User: The target is the catalytic subunit of an alphaproteobacterial molybdopterin synthase: MISIFDKNFDPEHYLSTFRQQNLGSGAICNFVGMVRRDDGCDDGCDDDLISLKLEHHPRLTQKSIEDIASAAQLRLRLDDILIIHRIGEMAYGEPIVLVAIASKHRRDAFAAADFIMDGLKTRALFWKKEIRRSGDIWIEPRVQDYADAARWK

The starting design is an 89-residue minibinder: SKEEVEALEKGLLPFLDVIMDNMPKGLDPLVKMAYIMREMMDFLSKEKPDAADEVEEIYEEAKENHSDADEAYEEFIDDLEELAERYNQ

The two are predicted to dock like this:
């Protein structure tokens, strides 16, 4: 299942269903991306993150995520893939993304989750904005995000 | 960015040139396409919705016509440059 949600969601609910649908798989792994409080801001904390906003294209973003999942299936031996990605405005501590993988072997499950997350950070068509007291800032993928994606030939 | 806004005021071709000049080096072709799409659609959806619609079609056709990522990127760029020239003329 590959879905984009515009409301907060409970990753545990979808993981429970995913496990029940994949009882024959030897391995299940997941990753949950969360909105973090930027409490480690180097300049103090006067410019605290209020919320994170993600925008998408109603059609192209879904397709870009489906293409990342298809690439993972071509690269690795997977039984099932679950991707839920949140859009809209989120507060710190809210889930942004759930990636869950079922496979025969743990190595494929871990590799697929890592591959999909690197793809979601660079190849997925999202527009990310941080909403702060000082004003809003559009966020590009980081240099490290691009370097991480380059690992996967 | 402020540079991209200023370039777009001069035309779609200068805008595309700035996007490509600022794009990180060494990226995978599909990552390049996503980068360019994010930058172009961020501004065009509000300012030039007809151009945004054409950019969407160019992106989809390039990916549909080519399973090879390098070939998809080459078509994407060629068609974007052609579009940009039409909008500057």
């Amino acid at each position: 299942m590959i879905s984009i949600f515009d409301k907060n969601f409970d990753p545990e609910h979808y993981l429970s269903t995913f496990r029940q649908q994949n009882l024959g798989s030897g391995a299940i792994c997941n990753f949950v991306g969360m909105v973090r409080r930027d409490d480690g801001c180097d300049d103090g904390c006067d410019d605290d993150l209020i919320s994170l906003k993600l925008e998408h294209h109603p059609r192209l973003t879904q397709k870009s995520i489906e293409d990342i999942a298809s690439a993972a299936q071509l690269r690795l031996r997977l039984d099932d893939i679950l991707i839920i990605h949140r859009i809209g405005e989120m507060a710190y501590g809210e889930p942004i993304v759930l990636v869950a993988i079922a496979s025969k072997h743990r190595r494929d499950a871990f590799a697929a989750a890592d591959f999909i997350m690197d793809g979601l950070k660079t190849r997925a068509l999202f527009w990310k904005k941080e909403i702060r007291r000082s004003g809003d800032i559009w966020i590009e993928p980081r240099v490290q995000d691009y370097a991480d994606a380059a690992r996967w030939k | 960015s402020k540079e991209e806004v200023e370039a777009l005021e001069k035309g779609l071709l200068p805008f595309l040139d700035v996007i490509m000049d600022n794009m990180p080096k060494g990226l995978d072709p599909l990552v390049k396409m996503a980068y360019i799409m994010r930058e172009m659609m961020d501004f065009l959806s509000k300012e030039k919705p007809d151009a945004a619609d054409e950019v969407e079609e160019i992106y989809e056709e390039a990916k549909e016509n080519h399973s090879d990522a390098d070939e998809a990127y080459e078509e994407f760029i060629d068609d974007l440059e052609e579009l940009a020239e039409r909008y500057n003329q």

Where do they meet?

Model: Binder helix 3 lies against target T122, R123, A124 and W127, and a binder loop rests on target Y146. Helix 4 covers target H57, L60 and L125 and forms salt bridges with R59 and D67. All structures and outcomes here are computed predictions, not laboratory measurements. Each mutant is compared with its parent, the best design so far.

User: Does A34S gain affinity?

Model: No, predicted affinity falls sharply. Binder A34, on helix 3, sits against target R123, and with serine no reliable pose emerges. The spot may be too snug or nonpolar for a hydroxyl.

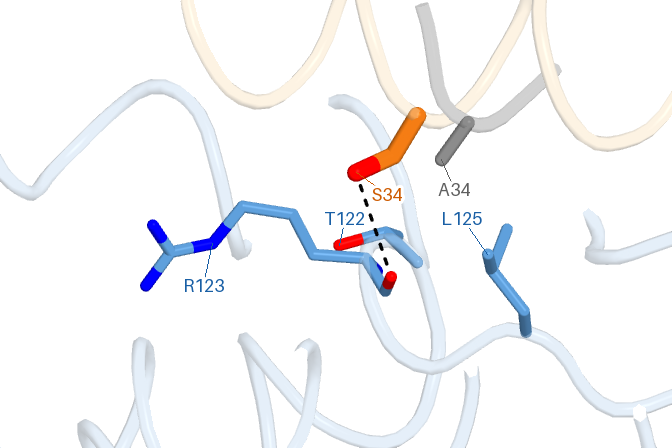
A34S, with the old side chain gray, the new one orange, and target T122, R123 and L125 blue. Throughout, dashed lines are the polar contacts of just the one model drawn; a bond that most other predictions lack is treated as absent in the text.

User: Weaker or stronger with R38Q?

Model: Much weaker, as modelled. Binder R38, also on helix 3, hydrogen-bonds to the backbone of target T122 and A124 and lies against W127 and P141. Glutamine probably lacks the reach and charge for this, though the mutant's placement is uncertain.

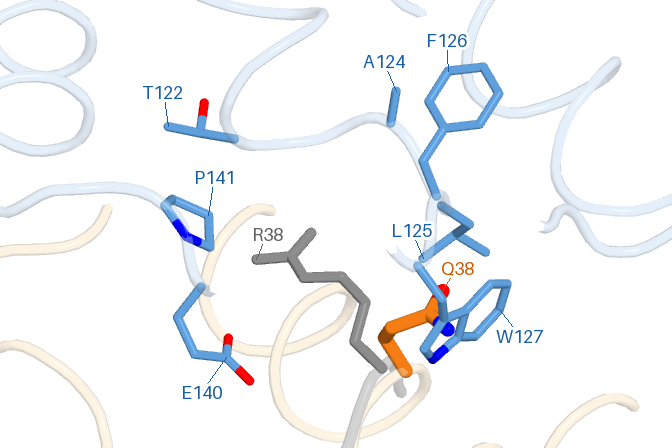
R38Q overlaid on the parent's pose, near target T122, A124 and W127.

User: Does V31M/R38D hold the target more firmly than the parent does?

Model: No, less firmly, by prediction. Binder V31 nestles against target T122, R123 and Y146. Methionine may crowd them, and aspartate cannot donate arginine's hydrogen bonds, but no dependable pose confirms either idea.

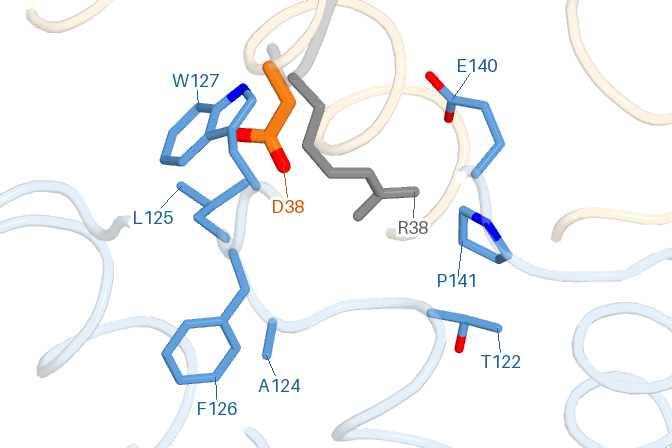
R38D overlaid on the parent's pose, near target T122, A124 and P141.

User: Does V31W/R38F improve affinity?

Model: No, it reduces predicted affinity, and the binding geometry is unresolved. Tryptophan may be too large for valine's place beside target R123, while phenylalanine's ring offers the target backbone no hydrogen bonds.

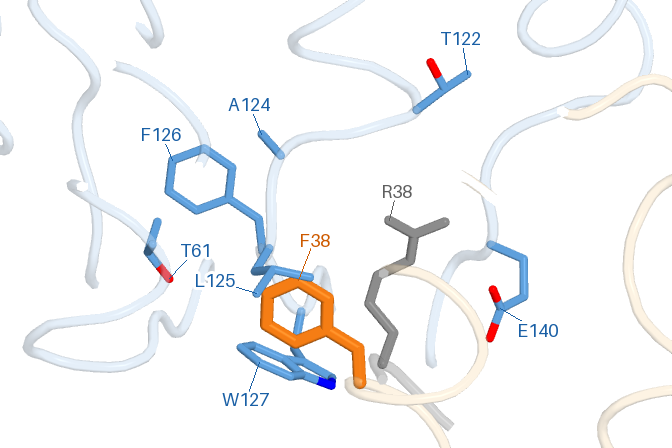
R38F overlaid on the parent's pose, near target A124, F126 and W127.

User: Is the binder weaker or stronger with A34W/R38Y?

Model: Far weaker in the prediction, with no convincing pose. Tryptophan plausibly overfills alanine's space against target R123, and tyrosine is unlikely to reproduce arginine's backbone bonds.

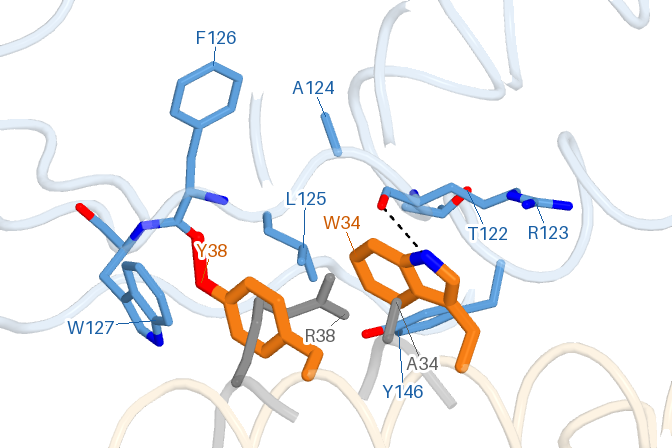
A34W/R38Y with target T122, R123, A124 and W127.

User: Is the target bound more firmly with L30F/R38Q?

Model: No, a much looser hold is expected. Binder L30 touches target R123, but where phenylalanine would sit is unclear. R38Q alone already does great harm, so this says little about position 30.

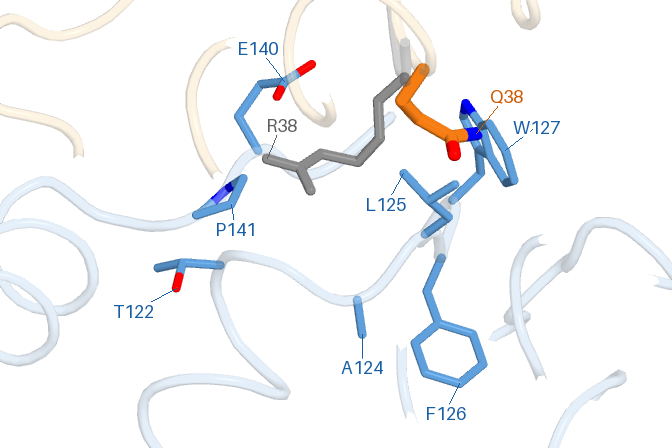
R38Q from this pair, overlaid on the parent's pose by target T122, A124 and W127.

User: Does L27A/A34E raise affinity?

Model: No, computed affinity drops steeply, and the binder has no settled placement. Alanine may give up the contact of binder loop residue L27 with target Y146. Glutamate could in principle pair with target R123, but may not fit there.

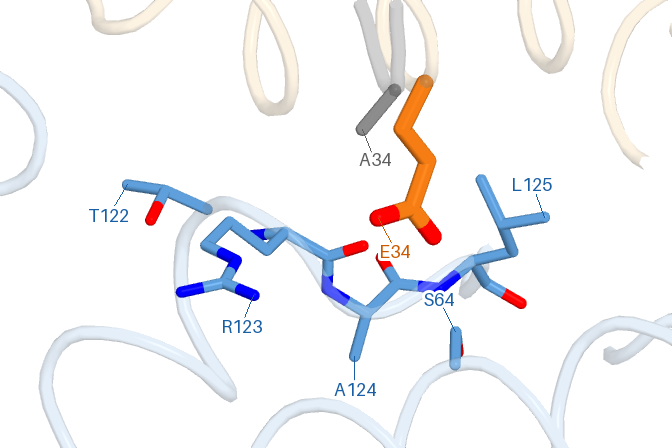
A34E overlaid on the parent's pose, near target S64, R123 and L125.

User: Weaker or stronger with D42Q?

Model: Stronger, as predicted. On helix 3, binder D42 only grazes target W127 and W138, whereas glutamine settles against both. A longer, neutral side chain probably suits these aromatic rings better than a short, charged one. This mutant becomes the parent.

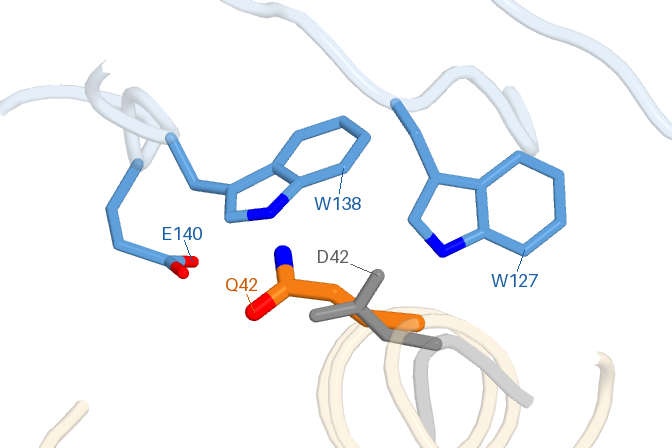
D42Q with target W127, W138 and E140.

User: Does V31Y/E39Y grip more firmly than this parent?

Model: No, the modelled grip is far looser, with no trustworthy pose. Binder E39 sits near the like-charged target E140, so removing its charge looks harmless. A bulky ring replacing V31 against target R123 and Y146 is the likelier problem, though neither replacement is tested alone.

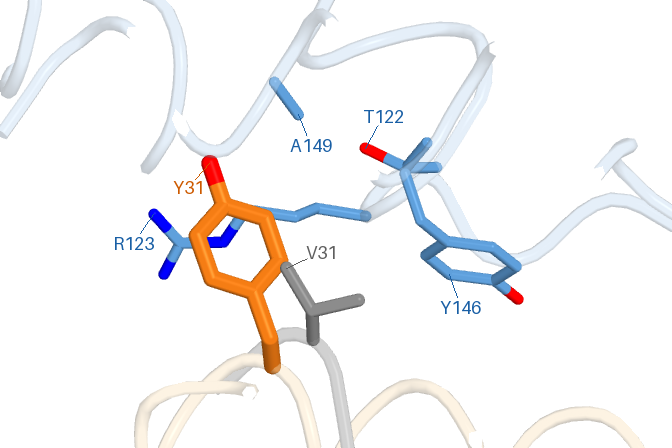
V31Y with target T122, R123 and Y146.

User: Is there an affinity gain from R38K/Q42D?

Model: No, a large loss is predicted, and the arrangement is uncertain. Q42D undoes the helpful replacement beside the target tryptophans. Lysine keeps the charge but lacks arginine's forked end; in this parent, R38 bonds to the target backbone and Y146.

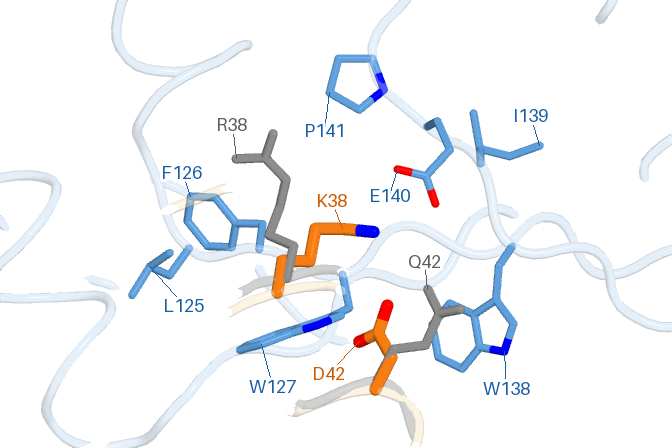
R38K/Q42D overlaid on the parent's pose, near target W127, W138 and P141.

User: Which way does G26Q/Y59F move binding?

Model: Toward much weaker predicted binding. Binder G26 has no steady target contact, while Y59 on helix 4 rests on target L60 and L125. Glycine's flexibility in the loop or tyrosine's hydroxyl might matter, but without a reliable pose the contacts don't explain the loss.

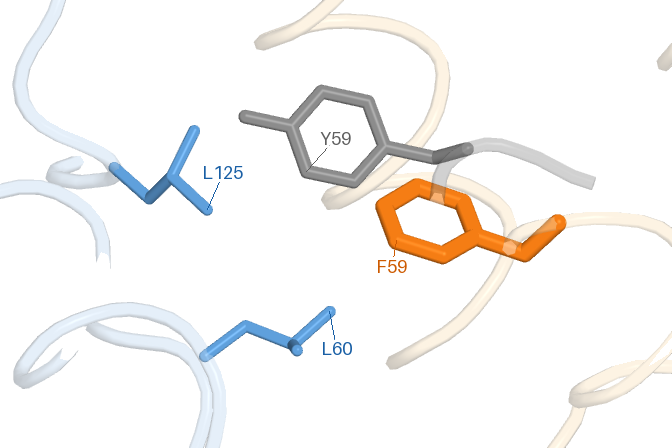
Y59F with target L60 and L125.

User: Would R38M/E39K tighten the hold on the target?

Model: No, it is expected to loosen it greatly, leaving the pose undetermined. Lysine could attract target E140, but methionine cannot make arginine's side-chain hydrogen bonds, which may outweigh any benefit.

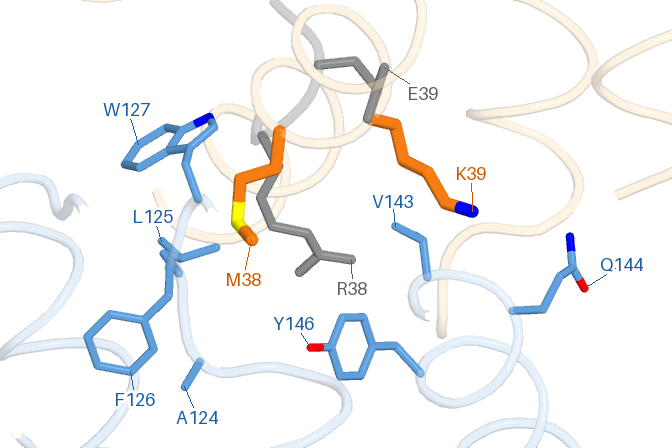
R38M/E39K with target A124, W127 and Y146.

User: Does Y35I/E60W add affinity?

Model: No, computed affinity is far lower. Binder Y35 only brushes target Y146, while E60 forms a salt bridge with target R59 and touches L60. Losing that bridge is a plausible cause, although the mutant cannot be placed with confidence.

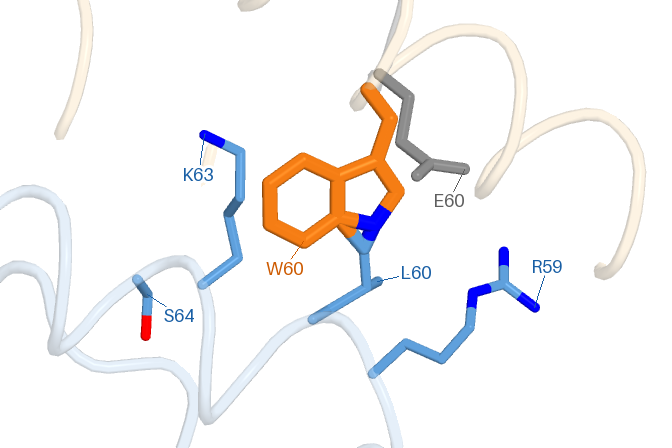
E60W with target R59, L60, K63 and S64.

User: Weaker or stronger with V31Y/M37L?

Model: Much weaker, as modelled, and the binder shifts. Its Y31 now touches target L125 and bonds to the backbone of T122 and A124, while its R38 loses those bonds and Y59 leaves target L125. Binder position 37 makes only glancing contact either way. Tyrosine seems to displace the arginine.

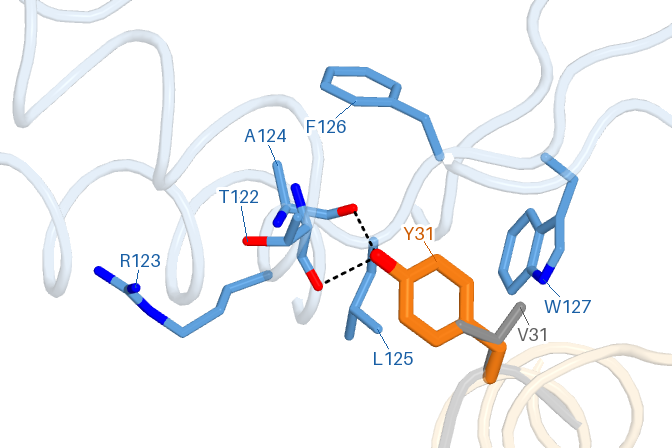
V31Y with the parent overlaid on the new pose, near target T122, A124 and L125.

User: Does M41R/Y59I bind more firmly than the parent?

Model: No, far less firmly by prediction, with no clear pose. Binder M41 lies on target W127, and Y59 on target L60 and L125. Adding a charge and removing a ring could each spoil this nonpolar packing.

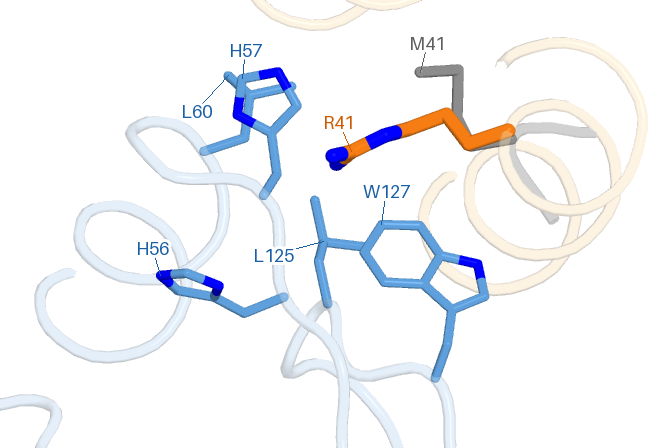
M41R overlaid on the parent's pose, near target H57, L125 and W127.

User: Does E39K/F43Y increase affinity?

Model: Yes, predicted affinity improves. Binder K39 turns the repulsion with target E140 into a salt bridge, and Y43 meets target W138, where phenylalanine had no lasting contact. Elsewhere, binder M37 gains packing with target L125 and R38 with target F126, though R38 loses a backbone hydrogen bond to target W127. The charge reversal probably helps, but it is not isolated. Both replacements pass into the parent.

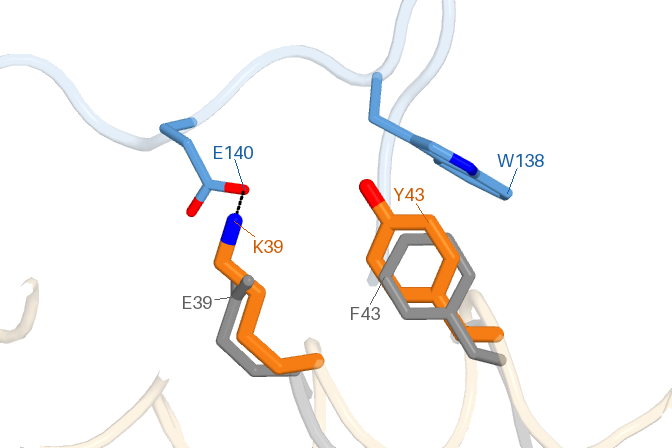
E39K/F43Y with target W138 and E140.

User: Weaker or stronger with Y43M/E56V?

Model: Stronger, according to the prediction. Binder M43 gives up tyrosine's contact with target W138. On helix 4, V56 keeps glutamate's packing against target H57 and L60 but loses its hydrogen bond to H57. Valine may suit this partly nonpolar patch, though the contacts alone don't explain the gain. Both replacements are kept.

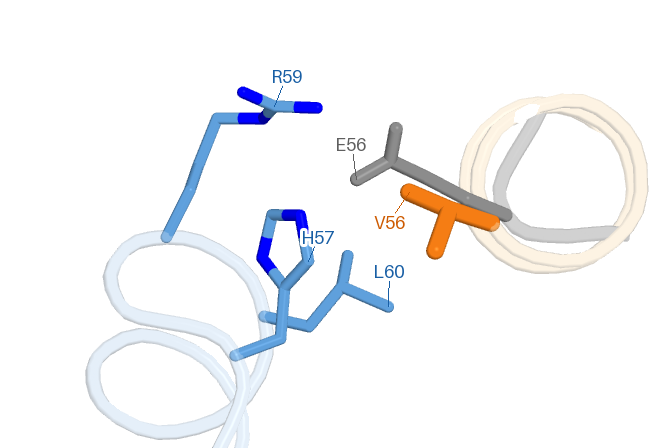
E56V with target H57, R59 and L60.

User: Which design is best overall?

Model: The one carrying E39K/D42Q/F43M/E56V, predicted to bind far better than the start: SKEEVEALEKGLLPFLDVIMDNMPKGLDPLVKMAYIMRKMMQMLSKEKPDAADEVVEIYEEAKENHSDADEAYEEFIDDLEELAERYNQ

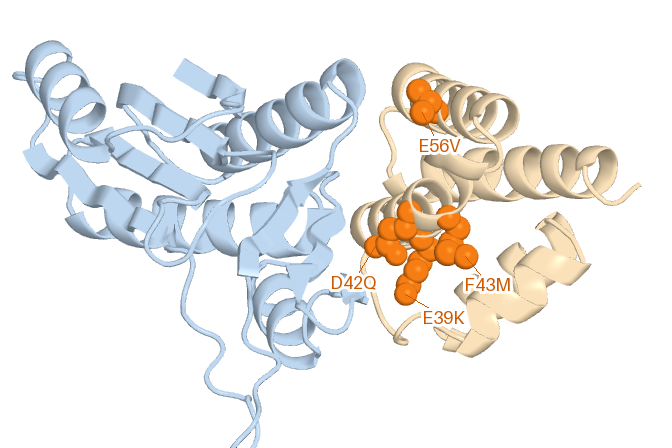
The final complex, with the target pale blue, the binder pale orange and side chains that differ from the start as orange spheres.

User: What does this target want from a binder?

Model: On helix 3, the predictions favor arginine at 38, bonding to the target's T122 backbone and Y146; every mutant replacing it fares worse. They also favor compact, nonpolar V31 and A34 against target R123, neutral Q42 against target W127 and W138, and probably a positive residue at 39 facing target E140. Contact from binder position 43 appears dispensable.

The best design also keeps binder P24 and L27 on target Y146, M41 on target W127, and V56 and Y59 around target L60. Binder E60 and K63 pair with target R59 and D67.

The predictions argue against serine at 34 and aspartate at 42. Bulky residues at 31 or 34 and replacements of M41, Y59 or E60 also look unfavorable, though that evidence comes only from paired replacements.